Mutations in a nanobody designed against a LytR/AlgR family response regulator

The target was a LytR/AlgR family response regulator transcription factor from Pedobacter, possibly a single domain of it.

Target sequence: MKQLLDKNSKNKKAYNCVVIDDEPHVLFQISDYVSAVRKLKLVASFLKPVDGINFINSTNTRIDFLFLDISMQVLNGIETASLLRDKVQFLIFITAYEKYAIEAFHADCDAFVLKPISFEKLLNTVNLLLKKHHRLK

Starting nanobody, numbered sequentially along the chain: QVQLQESGGGLVQAGGSLRLSCAASGTTLSTQLTGWYRQAPGKERELVAGITSSGSTFYADSVKSRFTISRDNAKNTVYLQMNSLKPEDTAVYYCAALSVGIDTRIYWGQGTQVTVSS

Modelled complex:
Amino acid sequence: MKQLLDKNSKNKKAYNCVVIDDEPHVLFQISDYVSAVRKLKLVASFLKPVDGINFINSTNTRIDFLFLDISMQVLNGIETASLLRDKVQFLIFITAYEKYAIEAFHADCDAFVLKPISFEKLLNTVNLLLKKHHRLK
Amino acid sequence: QVQLQESGGGLVQAGGSLRLSCAASGTTLSTQLTGWYRQAPGKERELVAGITSSGSTFYADSVKSRFTISRDNAKNTVYLQMNSLKPEDTAVYYCAALSVGIDTRIYWGQGTQVTVSS
Repeated sequence: MKQLLDKNSKNKKAYNCVVIDDEPHVLFQISDYVSAVRKLKLVASFLKPVDGINFINSTNTRIDFLFLDISMQVLNGIETASLLRDKVQFLIFITAYEKYAIEAFHADCDAFVLKPISFEKLLNTVNLLLKKHHRLK
Repeated sequence: QVQLQESGGGLVQAGGSLRLSCAASGTTLSTQLTGWYRQAPGKERELVAGITSSGSTFYADSVKSRFTISRDNAKNTVYLQMNSLKPEDTAVYYCAALSVGIDTRIYWGQGTQVTVSS
């Protein structure tokens, strides 16, 4: 269980997370999972992409992880990602539809995760991204 | 300061009904995403039913048509009406609320036991 991320997690600031998902059940589920991870802080969650875009563009808070669902309106999710790519450190797509992997690649996402999402999938994705980031060079 | 207080759990025979209540203080449920979760012994906690701030409802497949979630805004209370109860519905039921938007927080009640005997 001990992560590659952090040897002194007690002294480190949490990674700021935003969740955007237009399906209320999934929004609740991902928000619950994020809240259960000690090193993550759920800063905001939104049912509508426009609200998420407005928050991320106006906030002074660094956003480390954006969890973005594109399952019902793929083009809107991809457009949302393009608008927010430079505003967030890690962009994670979560979707029910495997066929959108090519579009996610073009949006320069850091991870593409198929539903159903589990706590284990979310945690492993976060840890992998943080490990990869620290090992560059 | 936020408290969610569940009530209405107990022992009931299969085929029976129970109504759970979740009364909130320190927050207003009509502006939140509220739901019921349950955890059976040896199992992970799972969503049962939820209601959005706009009043839209959603249910787990295992309880669809048998359970009904509703909200009374004047009493700041969310209800779960459970009909046609089965032994597999036996679990601790938790009320939860998510404050969607900026400064998102998730709140949990302490849980109420529901036991369905065959």

All structures and binding effects described here were computed and have yet to be confirmed by experiment.

Round 1. The starting nanobody served as the parent, the best design so far, and received p.Gly101Tyr in CDR3. The backbone of Gly101 had formed a hydrogen bond with that of target Ser45, a strand residue. The modelled interaction became much weaker, and the mutation was dropped. No reliable binding arrangement emerged, perhaps because this close backbone approach needed the small size or flexibility of glycine.

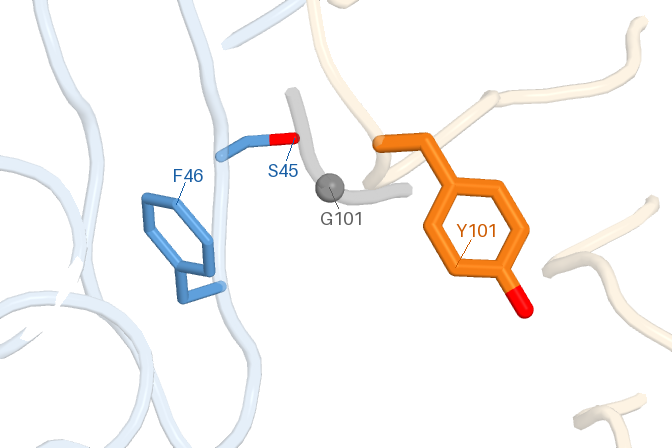
The p.Gly101Tyr site with target Ser45 and Phe46, in close-up colours of gray for the old side chain, orange for the new and blue for the target. In every panel, a dashed line is a polar contact in that particular model; a bond that most other predictions lack is treated as absent in the text.

Round 2. The mutation p.Thr104Ser removed a methyl group from a CDR3 residue that lay against target Leu42, Ala44 and Ser45 and hydrogen-bonded to Ser45. The modelled interaction grew much stronger, and this variant became the parent. Ser104 kept that packing and a bond to Ser45, but exchanged the bond to the Ser45 backbone for a backbone pairing with target Val43. In the framework, binder Tyr37 gained packing and a hydrogen bond with target Asp32, and binder Leu47 reached target Phe28. The smaller residue probably let the loop settle against the strand and the framework against the helix.

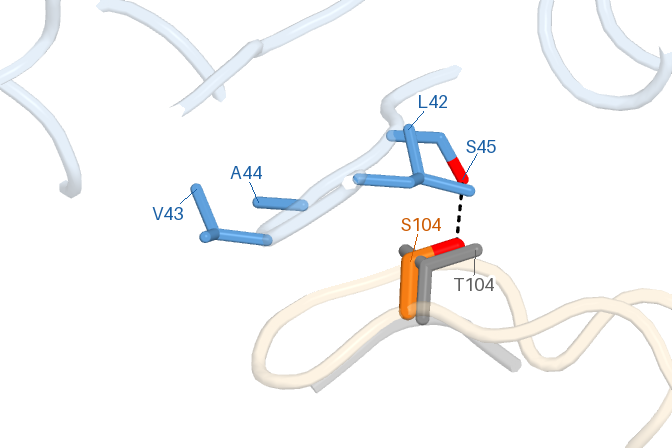
The p.Thr104Ser site with target Leu42, Val43, Ala44 and Ser45.

Round 3. CDR3 received p.Ala96Arg + p.Ser104Pro + p.Arg105Ser. Ala96 had rested on target Phe28, Ser104 had bonded to Val43 and Ser45, and Arg105 had grazed Leu42. The result was a far weaker modelled interaction, so the parent was retained. The variant could not be placed with confidence. Proline lacks both the backbone NH and the hydroxyl of serine, and arginine may have crowded Phe28, but these effects were not separated.

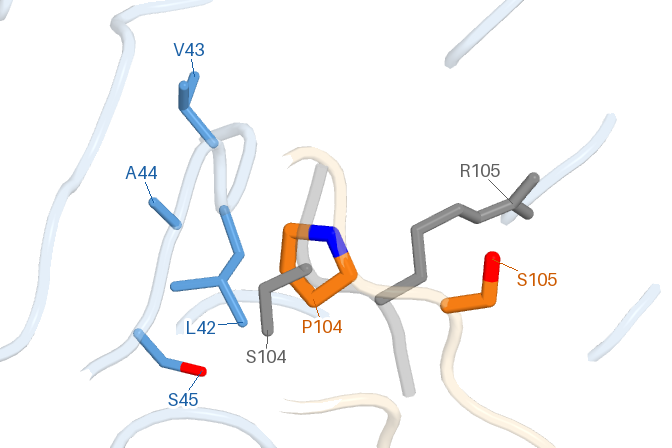
The p.Ser104Pro and p.Arg105Ser sites with target Leu42, Val43, Ala44 and Ser45.

Round 4. The pair p.Gly101Glu + p.Ile106Leu altered the CDR3 glycine bonded to target Ser45 and the isoleucine lying on helical Phe28 and Asp32. The modelled interaction weakened sharply, and neither mutation was kept. The position of the binder became uncertain. Given round 1, losing the glycine was a plausible cause, although the leucine may have contributed.

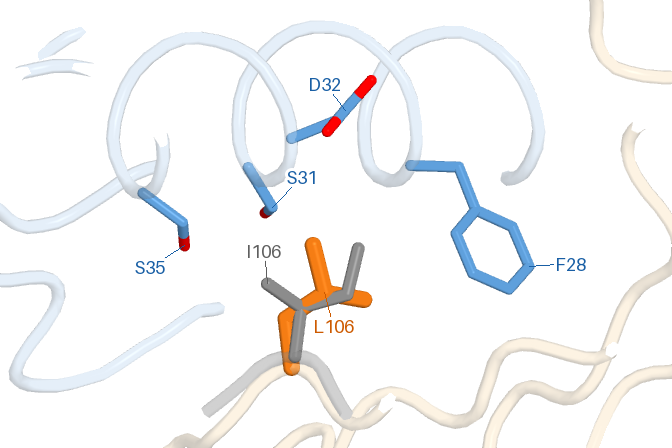
The p.Ile106Leu site with target Phe28, Ser31, Asp32 and Ser35.

Round 5. In CDR1, p.Leu33Val shortened a side chain that spanned target Pro24 and Phe28. The modelled interaction was much weaker than that of the parent, which stayed in place. Val33 touched Phe28 but not Pro24, and the framework contacts gained in round 2 disappeared. Valine, though still hydrophobic, seemed too short to cover this part of the helix.

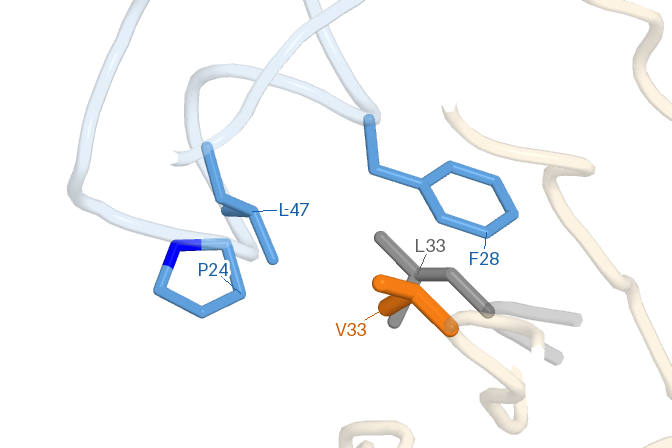
The p.Leu33Val site with target Pro24, Phe28 and Leu47.

Round 6. With p.Leu33His, a polar ring replaced the same leucine on target Pro24 and Phe28. This too gave a much weaker modelled interaction and was discarded. His33 kept Phe28 and lost Pro24, with no losses elsewhere. Together with round 5, this suggested that the patch needed a nonpolar side chain shaped to reach both residues.

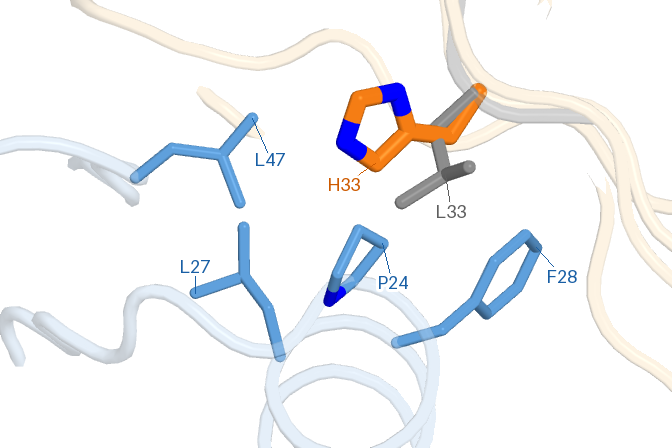
The p.Leu33His site with target Pro24, Leu27, Phe28 and Leu47.

Round 7. The CDR3 mutations p.Asp103Gln + p.Arg105Glu affected an aspartate paired through its backbone with target Val43 and an arginine that only brushed Leu42. The modelled interaction was essentially unchanged, and the parent was kept. Both contacts persisted. Neither side chain appeared to do much at the interface, which would explain why even a charge reversal was tolerated.

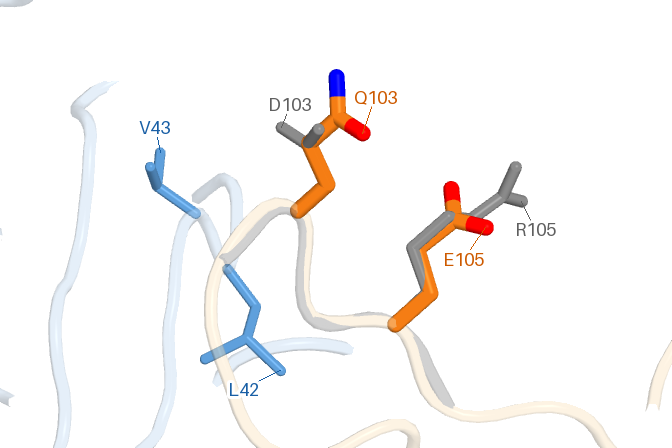
The p.Asp103Gln and p.Arg105Glu sites with target Leu42 and Val43.

Round 8. In CDR2, p.Phe58Pro replaced an aromatic ring that covered target Pro24 and His25. A large weakening of the modelled interaction followed, and the mutation was rejected. Pro58 made no lasting contact with the target. The framework contacts from round 2 were also lost, although binder Trp108 gained a hydrogen bond to target Asp32. The ring had probably steadied the binder on this end of the helix, and proline may also have distorted the backbone.

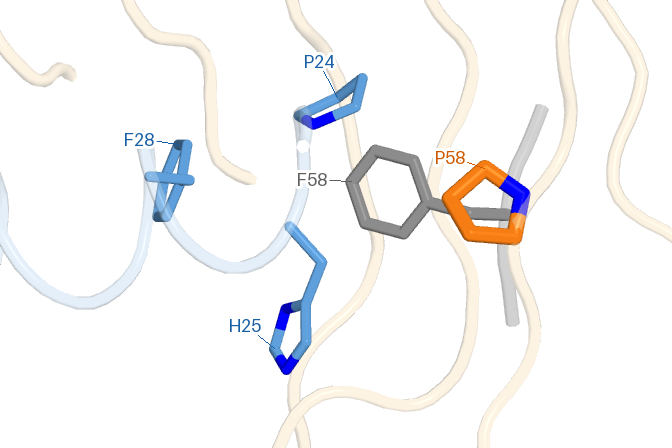
The p.Phe58Pro site with target Pro24, His25 and Phe28.

Round 9. The set p.Gly35Asn + p.Arg105Ile + p.Ile106Thr spanned CDR1 and CDR3. Gly35 had lightly touched target Phe28, Arg105 had skimmed Leu42, and Ile106 had lain on Phe28 and Asp32. The modelled interaction became far weaker, leaving the parent unchanged. No dependable complex was obtained. Added bulk at position 35 or reduced hydrophobic surface at 106 could each have disturbed the fit around Phe28.

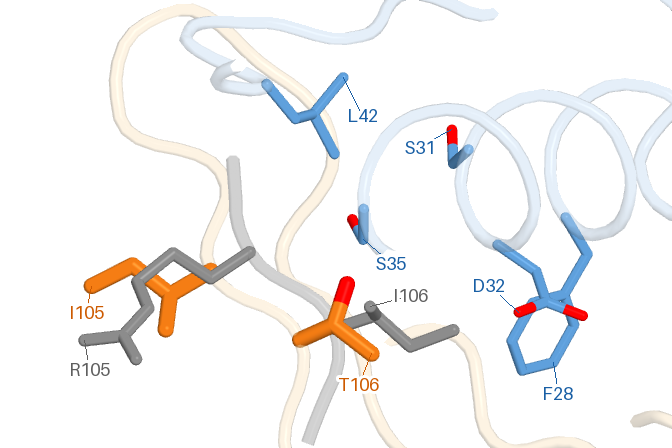
The p.Ile106Thr and p.Arg105Ile sites, overlaid on the parent complex, with target Phe28, Ser31, Asp32, Ser35 and Leu42.

Round 10. CDR3 was given p.Val100Ala + p.Ser104Thr + p.Ile106Leu. Val100 had contacted target Leu27, Ser104 the strand from Leu42 to Ser45, and Ile106 Phe28 and Asp32. The variant was set aside after the modelled interaction proved much weaker. Ala100 only grazed Leu27 and Ser45, while Leu106 kept the contacts of isoleucine. Thr104 still hydrogen-bonded to Val43 and Ser45 but no longer packed against Ser45, and binder Tyr37 lost its bond to target Asp32. Round 2 made the returning threonine a likely contributor, possibly compounded by the shorter residue at 100.

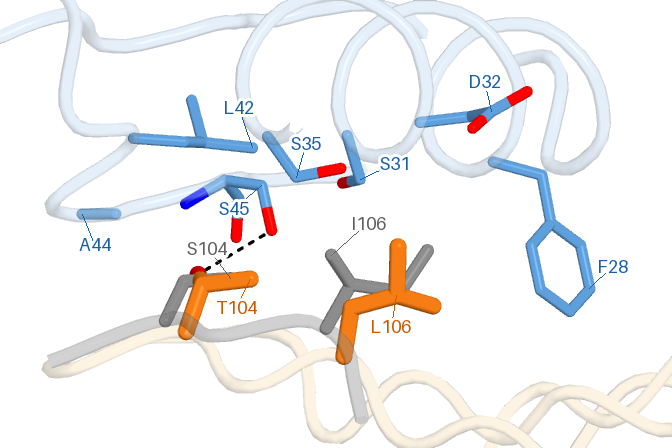
The p.Ser104Thr and p.Ile106Leu sites with target Phe28, Ser31, Asp32, Ser35, Leu42, Ala44 and Ser45.

Round 11. Each CDR received a mutation in p.Gly35Glu + p.Phe58Leu + p.Val100Met. Gly35 had sat at the edge of target Phe28, Phe58 on Pro24 and His25, and Val100 on Leu27. The modelled interaction was greatly weakened, and the parent stood. Its contacts could not be reliably assigned in the variant. A charge beside Phe28 and the loss of the aromatic ring at 58 were both plausible liabilities, though neither was tested alone.

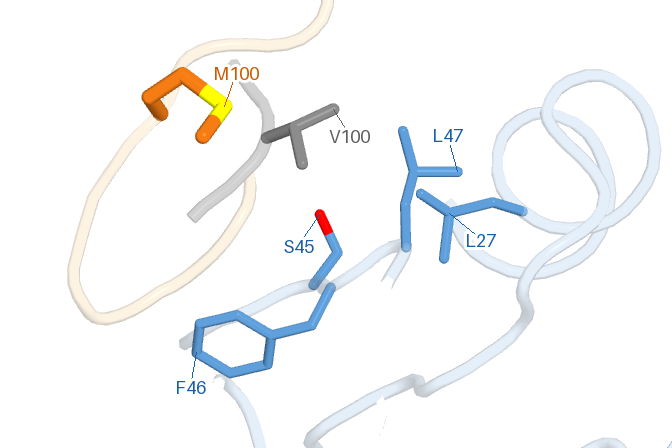
The p.Val100Met site, overlaid on the parent complex, with target Leu27, Ser45, Phe46 and Leu47.

Round 12. The pair p.Ser99Asn + p.Asp103Asn changed a CDR3 serine in marginal contact with target Ser45 and the aspartate whose backbone bonded to Val43. The modelled interaction became stronger, and both mutations passed into the new parent. The asparagines made the same contacts as the residues they replaced, so the contacts did not explain the gain. Altered loop preferences or the removal of a negative charge may have helped, but neither mutation could be credited individually.

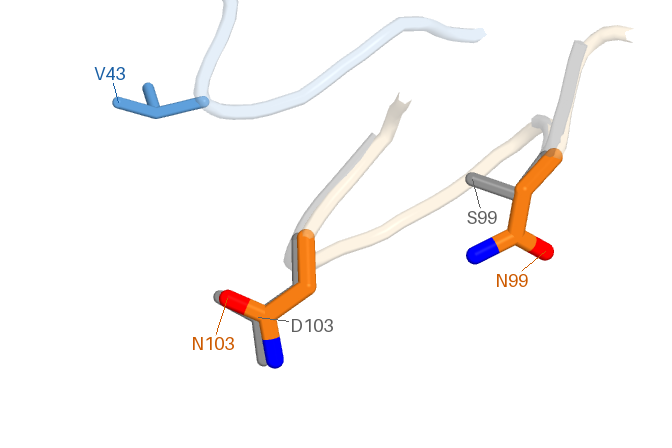
The p.Asp103Asn and p.Ser99Asn sites with target Val43.

Round 13. In p.Leu33Ser + p.Gly101His + p.Ile102Met, the replaced binder residues had engaged target Pro24 and Phe28, the Ser45 backbone, and Phe55, respectively. A much weaker modelled interaction resulted, and none was carried forward. The variant found no well-defined placement. Earlier single mutations implicated positions 33 and 101, leaving the effect of methionine unknown.

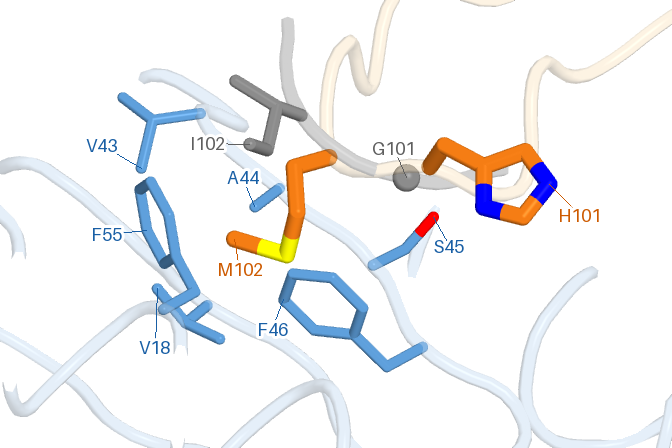
The p.Ile102Met and p.Gly101His sites, overlaid on the parent complex, with target Val18, Val43, Ala44, Ser45, Phe46 and Phe55.

Round 14. The CDR3 pair p.Ser104Val + p.Ile106Asn replaced the serine bonded to target Val43 and Ser45 and the isoleucine that by then lay on Phe28, Ser31 and Asp32. The modelled interaction weakened greatly, so the parent was retained. No trustworthy binding geometry was found. Valine has the branching of threonine without its hydroxyl, and asparagine is a poor partner for a phenyl ring, so either might have been responsible.

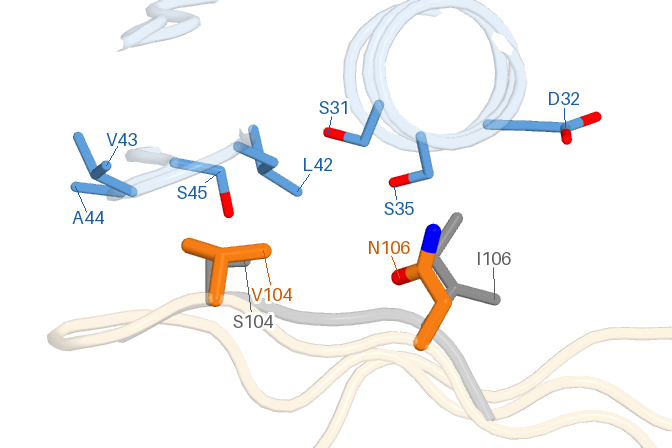
The p.Ser104Val and p.Ile106Asn sites, overlaid on the parent complex, with target Ser31, Asp32, Ser35 and Leu42 through Ser45.

Round 15. CDR3 received p.Ala96Ser + p.Leu98Met + p.Ser104Lys. Ala96 had touched target Phe28, Leu98 had covered Leu27, Phe28 and Ser31, and Ser104 had fitted against the strand. The modelled interaction was far weaker, and the variant was abandoned. How it would sit on the target was unclear. A long, charged lysine probably suited poorly a site that preferred serine to threonine, though the other mutations could also have mattered.

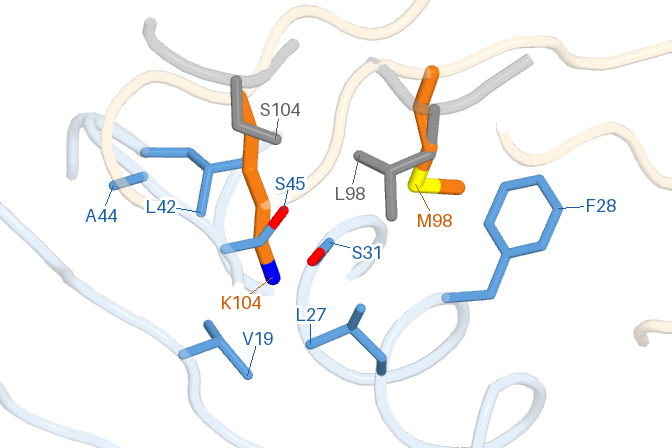
The p.Ser104Lys and p.Leu98Met sites, overlaid on the parent complex, with target Val19, Leu27, Phe28, Ser31, Leu42, Ala44 and Ser45.

Round 16. The set p.Thr31Glu + p.Gln32Leu + p.Ile102Val changed two CDR1 residues without persistent target contacts and the CDR3 isoleucine resting on target Phe55. The modelled interaction strengthened, and the variant became the parent. Binder Glu31 and Leu32 still made no stable contact, whereas Val102 lay against both Phe46 and Phe55. The shorter hydrophobic side chain may have nestled better against these rings, but an indirect effect of the CDR1 mutations could not be excluded.

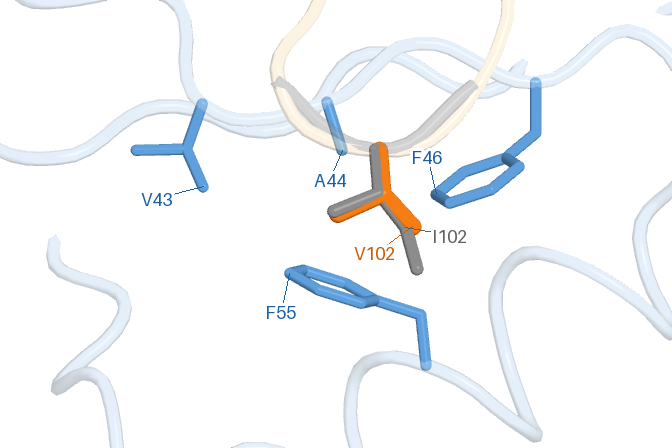
The p.Ile102Val site with target Val43, Ala44, Phe46 and Phe55.

Round 17. In CDR1, p.Leu33Lys + p.Gly35Leu replaced the leucine on target Pro24 and Phe28 and the glycine just within reach of Phe28. The modelled interaction became much weaker, and both mutations were dropped. The predicted complex was too uncertain to interpret. Lysine would have brought a charge to a nonpolar patch, and leucine may have overfilled the space beside Phe28.

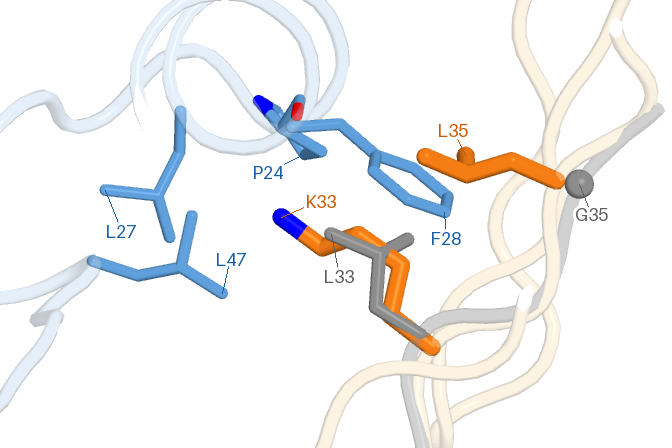
The p.Leu33Lys and p.Gly35Leu sites, overlaid on the parent complex, with target Pro24, Leu27, Phe28 and Leu47.

Round 18. The CDR3 mutation p.Leu98Thr put a smaller, more polar residue in place of the leucine covering target Leu27, Phe28 and Ser31. The modelled interaction was weaker, though less dramatically than for the other single mutations that weakened it, and the parent was kept. Thr98 held only Phe28. Binder Val100 gained contact with target Phe46, but Ser104 lost its packing on Ser45 and Ile106 on Phe28. Leucine therefore appeared both to fill the helix surface and to support the neighbouring loop.

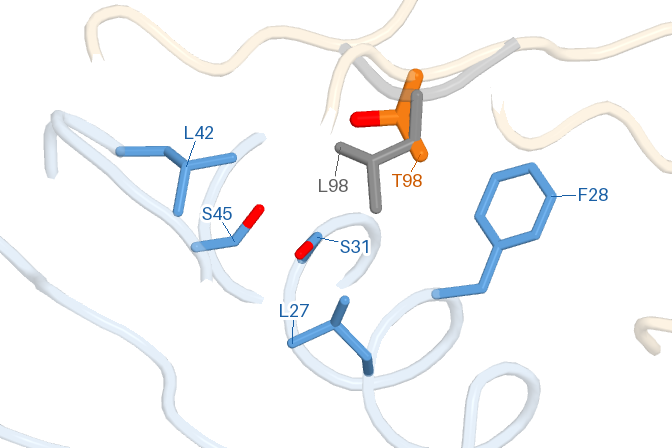
The p.Leu98Thr site with target Leu27, Phe28, Ser31, Leu42 and Ser45.

The best design overall came from round 16 and carried p.Thr31Glu + p.Gln32Leu + p.Ser99Asn + p.Ile102Val + p.Asp103Asn + p.Thr104Ser. Its modelled interaction was much stronger than that of the starting nanobody, and its interface was predicted with confidence.

Final sequence: QVQLQESGGGLVQAGGSLRLSCAASGTTLSELLTGWYRQAPGKERELVAGITSSGSTFYADSVKSRFTISRDNAKNTVYLQMNSLKPEDTAVYYCAALNVGVNSRIYWGQGTQVTVSS

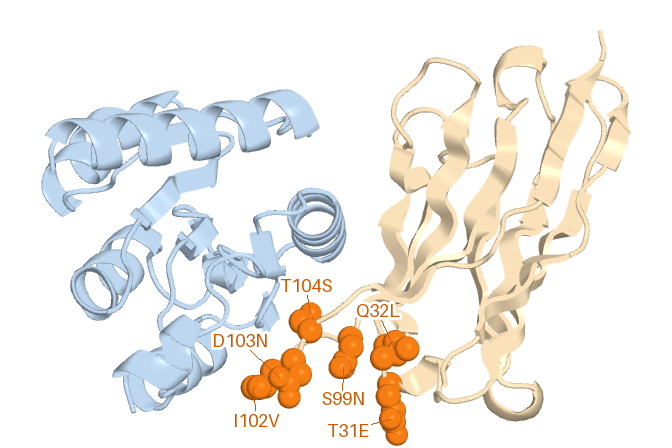
The whole final complex, with the target in pale blue, the binder in pale orange and side chains that differ from the start as orange spheres.

The predictions favored a binder that covered the target helix around Phe28 with well-fitted nonpolar side chains. Single mutations supported leucine at binder positions 33 and 98 and phenylalanine at 58, which together covered target Pro24, His25, Leu27, Phe28 and Ser31. Binder Leu47, Thr52, Ala96, Val100 and Ile106 completed this surface. Target Asp32 offered a polar anchor for the framework, forming a hydrogen bond with binder Tyr37 and a salt bridge with Arg45, while Trp108 lay against it.

Along the target strand, the predictions favored backbone hydrogen bonds from binder Gly101 to Ser45 and from positions 103 and 104 to Val43. Glycine at 101 and the small hydroxyl side chain of serine at 104 suited this close approach, and the final design placed a compact hydrophobic valine at 102 against target Phe46 and Phe55. Positions 99, 103 and 105 accepted other polar side chains. The predictions argued against bulk at 101 or 104 and against shorter or more polar replacements at 33, 58 and 98. Enlarging binder Gly35 or Ala96 also looked unfavorable, although those mutations were only tested in combination.